# Side-chain preferences of a nanobody directed at an HPt domain

The site on this HPt domain-containing protein from Flavobacteriaceae poses a problem of mixed chemistry. Its largely helical surface places aliphatic and aromatic side chains beside histidines, lysines and carboxylates, so a binder has to cover nonpolar groups while leaving polar ones access to water or a partner. A ranked series of nanobody (VHH) variants shows how individual side chains meet these demands. Nothing is measured in a laboratory: the structures are predicted, and each effect is judged from the computed interface.

Target sequence: MEKPNLNYINNLSGNDDAFRGKIINTLKKELPKEVKEYYDQIEKGYFTEAAQIIHKIKHKIGIMGMEKSYYLTEEFERNLKNQSADSNAELKVEFNKILSTMQDFVDSL

Starting nanobody sequence: QLQLVESGGGLVQAGGSMRLSCAASRNIDLAYMGWHRQAPGKQRELVAKIVLGLTYYADSVKGRFTISRDNTKNTVYLQMNSLKVEDTAVYYCAALEPPKKRQYWGQGTQVTVSS

Here is the predicted structure of the unmutated complex.
């Protein structure tokens, strides 16, 4: 399982602890809402809407340094835009694991 | 490859305003964008950046400069108000696209503030 980390956030923040804290608080506030909306949209079969939420989550995957997860997520996003989520069940399962890993990490911060 | 092209620089009187633009060669929706500057004889310094919708400003420009972006135009702006002679520098646009570690730079645009 690819591990999230703060290297990107630390690089972006430098020595500014207040700015680092703002970034982390933004992740804590936004990620749970985006994950909940993703599951709601995918359950309803709203693939275009789910892809839009995945796009926002992908941004956060990138800042947490999860490079492999980022590109897997990009493929899943693309497939949902093409209405092919059922033919990509493995990507869906892997994305669920990525979401769980992200939420656990952000909760521990 | 991401290419960044700055524009909008020039000569302005102290107390005046100027808006810089940075046009990107492709979508910058997931990029963290910033403005840096380099005054004669000095090191390049961070002026402003925008990360996840959060803005940061160097102390020397707080309250005077505003960074913004228009992702539909692949463009980042730096609005500079109440300009001082000390703001004279070459201004560079920078982009960072996580998870990549490479930072992209524009060619720079000259801003000259006359007293």
């Amino acid at each position: 399982m690819e591990k999230p980390n703060l290297n990107y956030i630390n690089n972006l923040s430098g020595n500014d602890d207040a700015f680092r804290g703002k970034i982390i608080n933004t992740l804590k506030k936004e990620l749970p809402k985006e994950v909940k909306e993703y599951y709601d949209q995918i359950e309803k079969g709203y693939f275009t809407e789910a892809a839009q939420i995945i796009h926002k989550i992908k941004h956060k995957i990138g800042i947490m340094g999860m490079e492999k997860s980022y590109y897997l997520t990009e493929e899943f996003e693309r497939n949902l835009k093409n209405q092919s989520a059922d033919s990509n069940a493995e990507l869906k399962v892997e994305f669920n694991k990525i979401l769980s890993t992200m939420q656990d990490f952000v909760d521990s911060l | 490859q991401l290419q960044l092209v700055e524009s909008g620089g020039g000569l302005v009187q102290a107390g005046g305003s100027m808006r810089l633009s940075c046009a990107a060669s492709r979508n910058i929706d997931l990029a963290y964008m910033g403005w840096h500057r380099q005054a004669p004889g000095k090191q390049r310094e961070l002026v402003a950046k925008i990360v996840l919708g959060l803005t940061y400003y160097a102390d020397s420009v707080k309250g005077r400069f505003t960074i913004s972006r228009d992702n539909t135009k692949n463009t980042v702006y730096l609005q500079m108000n109440s300009l001082k002679v000390e703001d004279t520098a070459v201004y560079y646009c920078a982009a960072l696209e996580p998870p990549k570690k490479r930072q992209y730079w524009g060619q720079g645009t000259q801003v000259t503030v006359s007293s």

Numbering is sequential along each chain and follows no antibody scheme. Each step applies one edit to the best design so far and is compared with that design.

## 1. K100R in CDR3

The predicted effect of K100R on binding is neutral. Binder Lys100 hydrogen-bonds to target Tyr8 through the backbone, and arginine does the same. A main-chain interaction is probably indifferent to an exchange between two long, basic side chains. The starting design is kept.

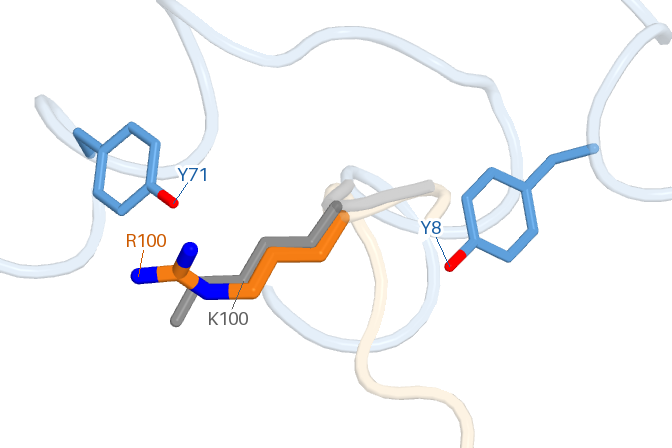
K100R beside target Tyr8 and Tyr71, with the old side chain in gray, the new one in orange and target residues in blue. Only one of the repeated predictions is pictured each time, with dashes for its possible hydrogen bonds; a bond that most other predictions lack is treated as absent in the text.

## 2. L30S in CDR1

For L30S, the computed change in binding is negligible. Binder Leu30 lies against target His55 and His59, whereas the shorter serine reaches only His59. Binder Tyr32 and Leu52 also lose their packing with that histidine. These contacts appear to contribute little in this setting, and leucine stays.

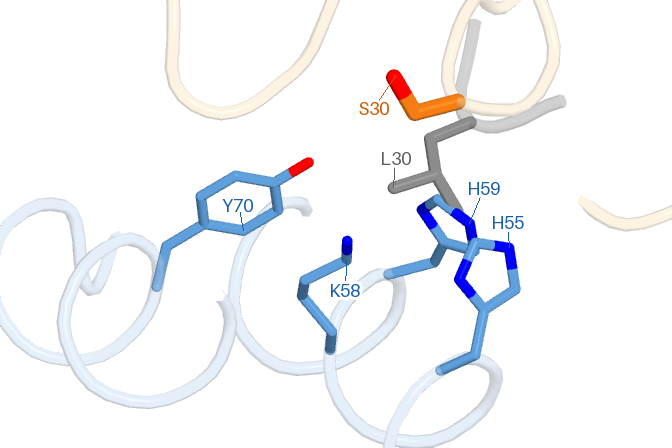
L30S with target His55, Lys58, His59 and Tyr70.

## 3. Y56N in CDR2

Y56N gives a better predicted binder. Binder Tyr56 rests on target Phe19; asparagine preserves that contact and adds a hydrogen bond to Asp16, in a target loop. An amide is a good donor to a carboxylate, which plausibly accounts for the gain. Y56N is carried forward.

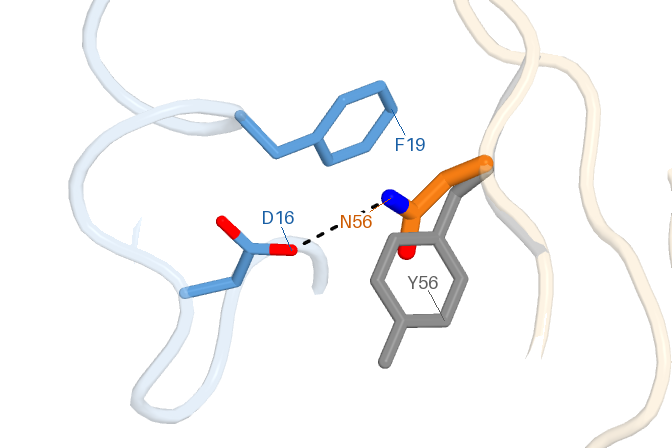
Y56N with target Asp16 and Phe19.

## 4. P99N in CDR3

The modelled effect of P99N on binding is detrimental. Binder Pro99 contacts target Gly62, Glu67 and Tyr70 and makes a backbone hydrogen bond to Tyr8. Asparagine retains only Glu67, and binder Leu30 and Tyr32 lose some packing. New contacts from binder Leu52 and Leu96 apparently cannot compensate for the missing ring, so proline stays.

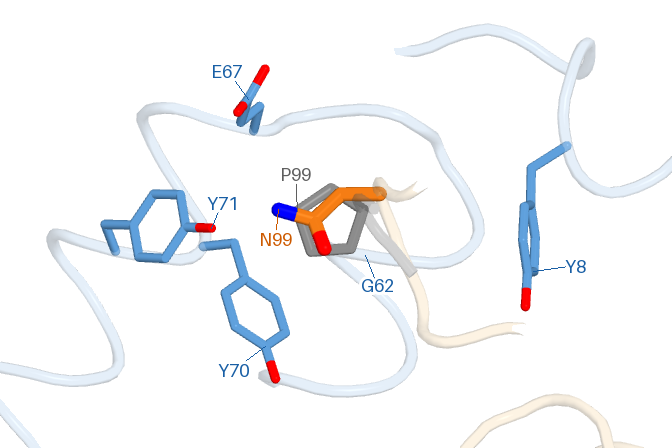
P99N with target Tyr8, Gly62, Glu67 and Tyr70.

## 5. P99Y in CDR3

With P99Y, predicted binding decreases. Tyrosine still meets target Glu67 and Tyr70, but exchanges Gly62 for Gly65. Binder positions 99 and 100 lose their backbone hydrogen bonds to target Tyr8, although binder Leu96 gains one. An aromatic ring seems unable to replace the backbone constraint that proline supplies, and the edit is dropped.

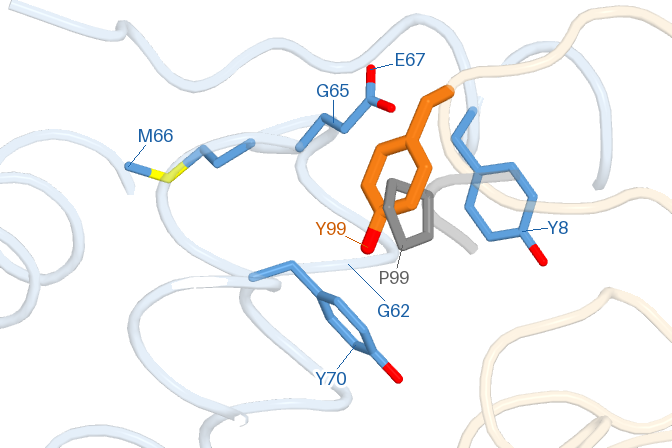
P99Y with target Tyr8, Gly62, Gly65, Glu67 and Tyr70.

## 6. P98W in CDR3

P98W brings no clear change in predicted binding. Binder Pro98 touches target Tyr8 and Gly62, and tryptophan extends this to Ile63 and Tyr70. Among other shifts, binder Leu30 loses its packing with target His55 and His59, so gains and losses may cancel. Pro98 is retained.

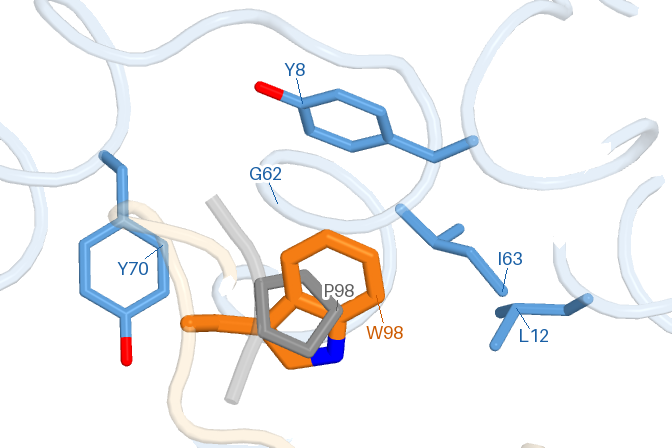
P98W with target Tyr8, Gly62, Ile63 and Tyr70.

## 7. L52R in CDR2

The predicted effect of L52R on binding is strongly detrimental. Binder Leu52 sits against target His59 and Ile63. Arginine gives up both and forms a salt bridge with target Glu30, while bringing its positive charge near target Lys60. Lost nonpolar packing, perhaps compounded by repulsion, appears to outweigh the ion pair. Leucine is kept.

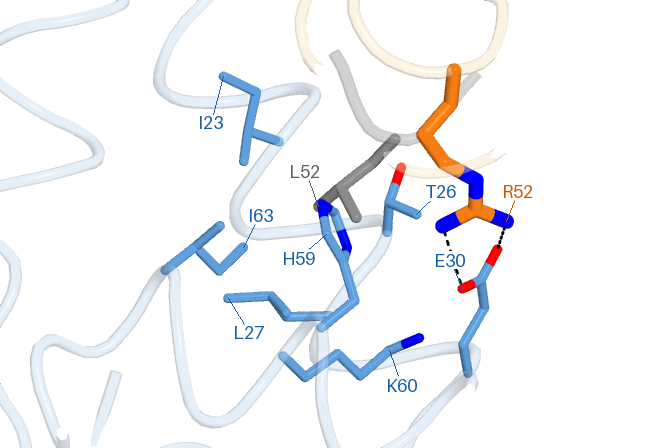
L52R with target Glu30, His59, Lys60 and Ile63.

## 8. P98Y in CDR3

For P98Y, computed binding is essentially unchanged. Tyrosine keeps the proline's contact with target Gly62 and trades Tyr8 for Ile63. Binder Leu52 and Leu96 gain packing as Leu30 and Tyr32 lose some. Position 98 thus seems to accept either aromatic ring without profiting from it, and the edit is set aside.

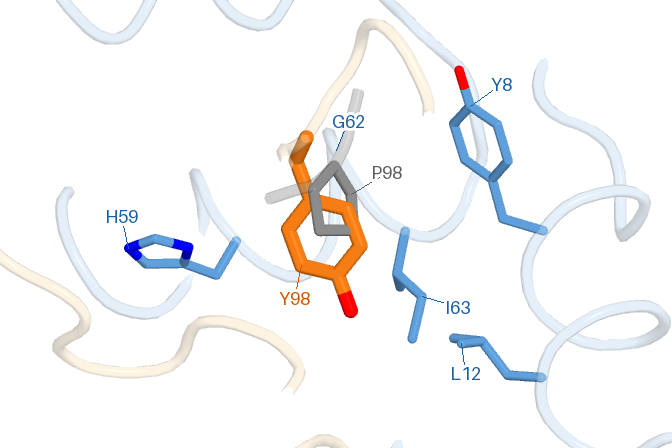
P98Y with target Tyr8, Gly62 and Ile63.

## 9. K49I in CDR2

K49I yields a binder of about the same predicted strength. Binder Lys49 hydrogen-bonds to the backbone of target Leu12 and touches Phe19; isoleucine keeps only the latter contact. The lost bond may be worth little, or may be offset by a new one from binder Tyr32 to the backbone of target His59. Lysine remains.

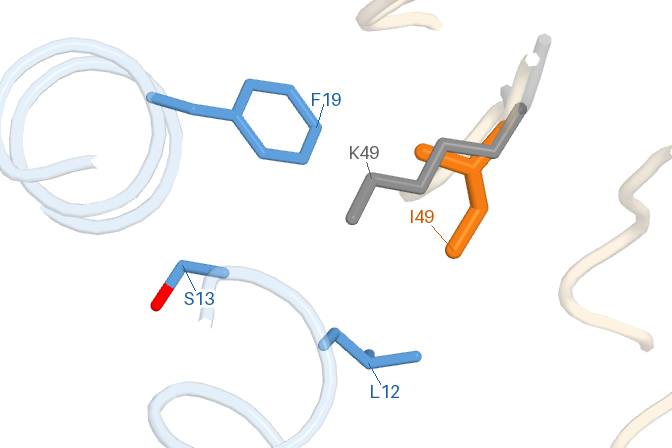
K49I with target Leu12, Ser13 and Phe19.

## 10. P99R in CDR3

The computed effect of P99R on binding is severely detrimental. Arginine lies along target Tyr70 and Tyr71, abandoning the proline's contacts with Gly62 and Glu67. The backbone hydrogen bonds from binder positions 99 and 100 to target Tyr8 also disappear. A long, flexible residue probably cannot seat the loop as proline does, and the edit is discarded.

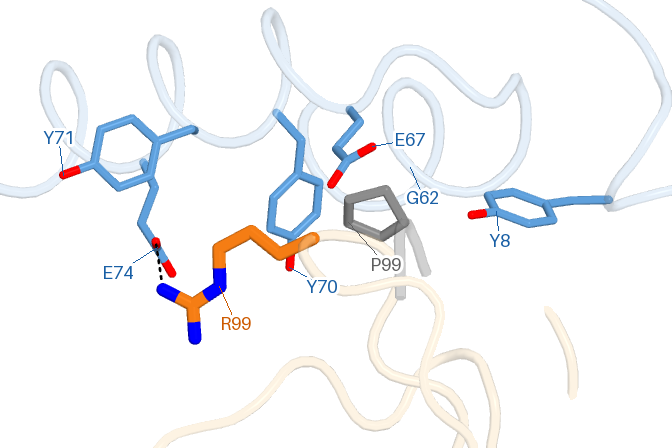
P99R with target Tyr8, Gly62, Glu67, Tyr70 and Tyr71.

## 11. V51W in CDR2

With V51W, predicted binding falls sharply. Binder Val51 fits among target Leu12, Phe19 and Ile23. Tryptophan keeps only Ile23 and reaches Ile63, a target residue with which binder Tyr32 and Leu52 both lose contact. The indole is probably too bulky for this hydrophobic patch and displaces its neighbors. Valine stays.

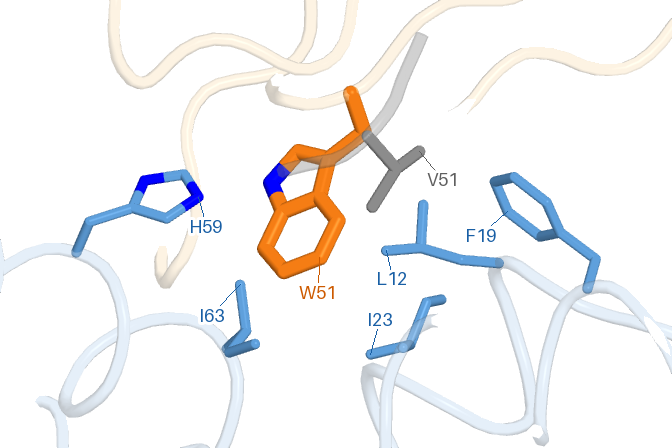
V51W with target Leu12, Phe19, Ile23 and Ile63.

## 12. L52Q in CDR2

L52Q makes a far worse predicted binder. Glutamine preserves the leucine's contact with target His59 but loses Ile63. Because this neutral residue fares badly, as arginine does, charge repulsion cannot be the whole explanation. The likelier common cause is a polar group placed where the target favors hydrocarbon. Leu52 is retained.

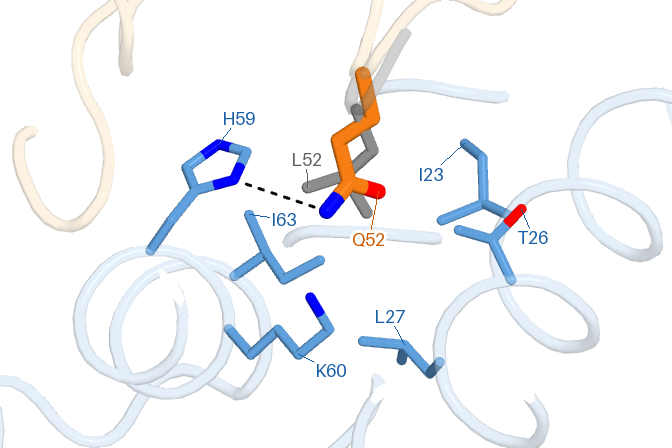
L52Q with target Ile23, Leu27, His59 and Ile63.

## 13. Y32A in CDR1

The predicted effect of Y32A on binding is favorable. Binder Tyr32 contacts target Leu12, His59 and Ile63, while alanine reaches only Leu12. Around it, however, binder Leu52 gains target Thr26, binder Pro98 gains target Ile63, and a backbone hydrogen bond to target Tyr8 passes from binder Lys100 to Leu96. Removing the ring may let the neighboring loops settle more closely. Y32A joins Y56N in the best design so far.

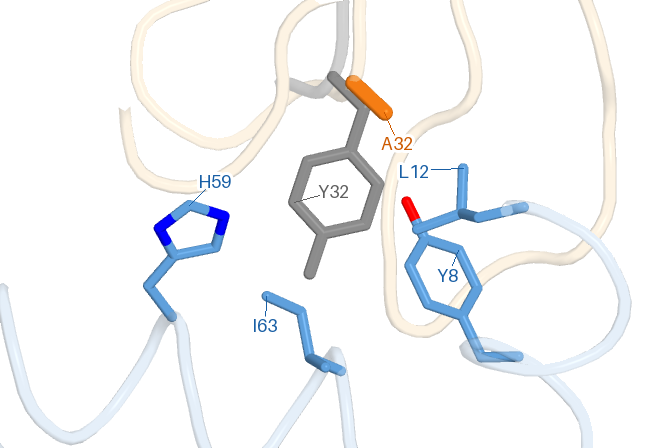
Y32A with target Tyr8, Leu12, His59 and Ile63.

## 14. L30F in CDR1

For L30F, modelled binding increases. Binder Leu30 now touches target His55, His59 and Tyr70, with a backbone hydrogen bond to His59. Phenylalanine keeps all of these and adds target Lys58, suggesting that a broad, flat ring better covers the surrounding rings and the lysine's hydrocarbon stem. Among other shifts, binder Ala32 gains a backbone hydrogen bond to target Tyr8, while binder Asp29 loses its bond to target His55. L30F is carried forward.

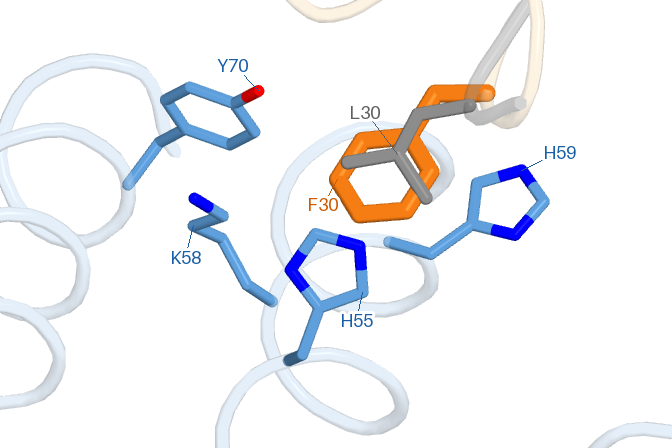
L30F with target His55, Lys58, His59 and Tyr70.

## 15. P99S in CDR3

P99S produces a much weaker predicted binder. Of the proline's contacts with target Gly62, Glu67 and Tyr70, serine holds only Glu67. Binder Phe30 also loses target His55 and Lys58 and its backbone hydrogen bond to His59. Since small and large replacements both fare poorly, proline's shape and rigidity probably matter more than its volume. Pro99 stays.

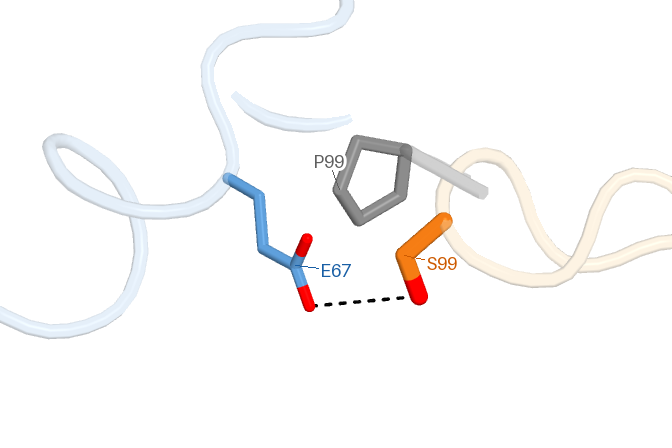
P99S with target Glu67, the previous binder superimposed on the new pose.

## 16. F30T in CDR1

The expected effect of F30T on binding is detrimental. Threonine maintains the packing and backbone hydrogen bond with target His59 and forms a hydrogen bond to Tyr70, but no longer packs against His55, Lys58 or Tyr70. Even with binder Asp29 bonding to target His55 again, polar interactions seem not to repay the lost ring surface. Phenylalanine is kept.

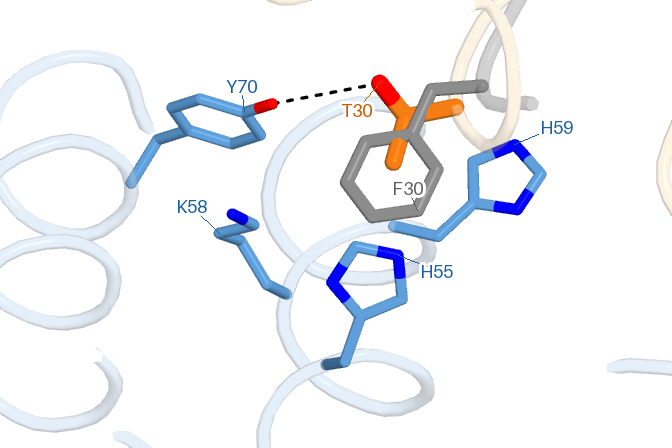
F30T with target His55, Lys58, His59 and Tyr70.

## 17. V51L in CDR2

With V51L, the predicted change in binding is negligible. Leucine keeps target Leu12 and exchanges the valine's contacts with Phe19 and Ile23 for Ile63. The patch apparently accommodates a modestly larger aliphatic group, though not the bulk of tryptophan. The edit is not adopted.

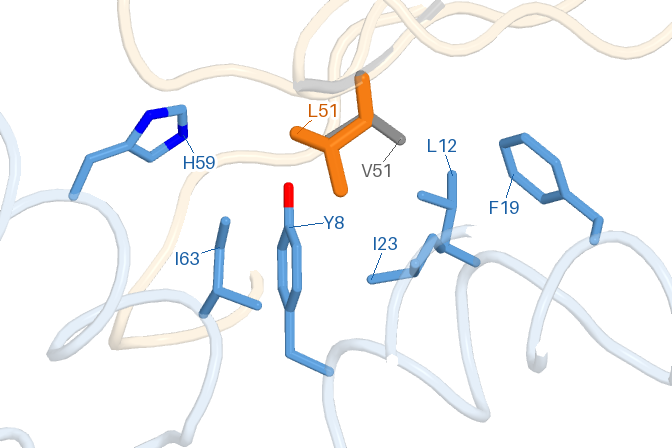
V51L with target Leu12, Phe19, Ile23 and Ile63.

## 18. A32I in CDR1

A32I gives a worse predicted binder. Isoleucine still touches target Leu12 but lacks the alanine's backbone hydrogen bond to Tyr8. Binder Leu96 loses its own bond to Tyr8 and its packing with target Asn11 and Leu12, although binder Leu52, Pro98 and Lys100 gain contacts. As with tyrosine, bulk here probably hinders a close fit. Alanine remains.

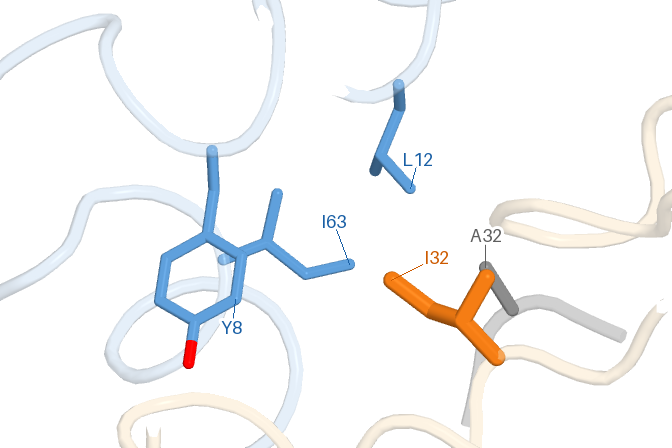
A32I with target Tyr8, Leu12 and Ile63.

## The resulting design and the preferences of the site

The best design overall is L30F+Y32A+Y56N. It is predicted to bind far better than the starting nanobody, and its interface is modelled with confidence.

Final nanobody sequence: QLQLVESGGGLVQAGGSMRLSCAASRNIDFAAMGWHRQAPGKQRELVAKIVLGLTNYADSVKGRFTISRDNTKNTVYLQMNSLKVEDTAVYYCAALEPPKKRQYWGQGTQVTVSS

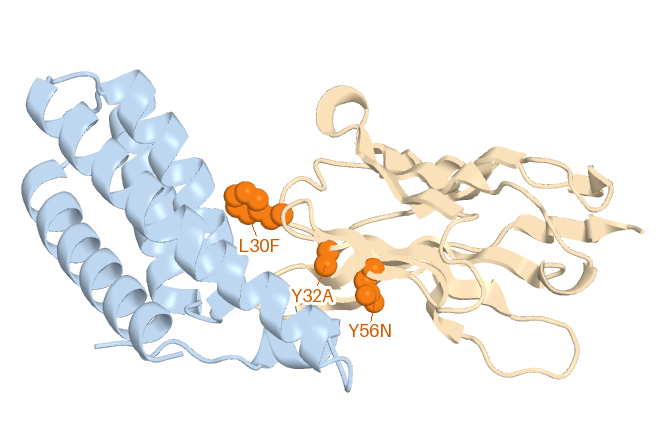
The final complex, with the target in pale blue, the binder in pale orange and the side chains changed by L30F+Y32A+Y56N as orange spheres.

The predictions favor aliphatic CDR2 side chains against the target's hydrophobic patch of Leu12, Phe19, Ile23 and Ile63: valine or leucine at binder position 51, and leucine at 52. At the edge of that patch they favor asparagine at binder position 56, within hydrogen-bonding reach of target Asp16. In CDR1 they favor phenylalanine at 30, spread across target His55, Lys58, His59 and Tyr70, together with a small alanine at 32. In CDR3, proline at 99, against target Gly62, Glu67 and Tyr70, ranks above every replacement tried.

Binder positions 49, 98 and 100 tolerate the substitutions examined, while binder Leu54, Leu96 and Lys101 make contacts whose importance is untested. The predictions disfavor polar or charged residues at 52, tryptophan at 51, bulk at 32, threonine in place of the ring at 30, and loss of the proline at 99. On the whole they favor side chains sized to the available space, with polar bonds added where the nonpolar packing stays intact.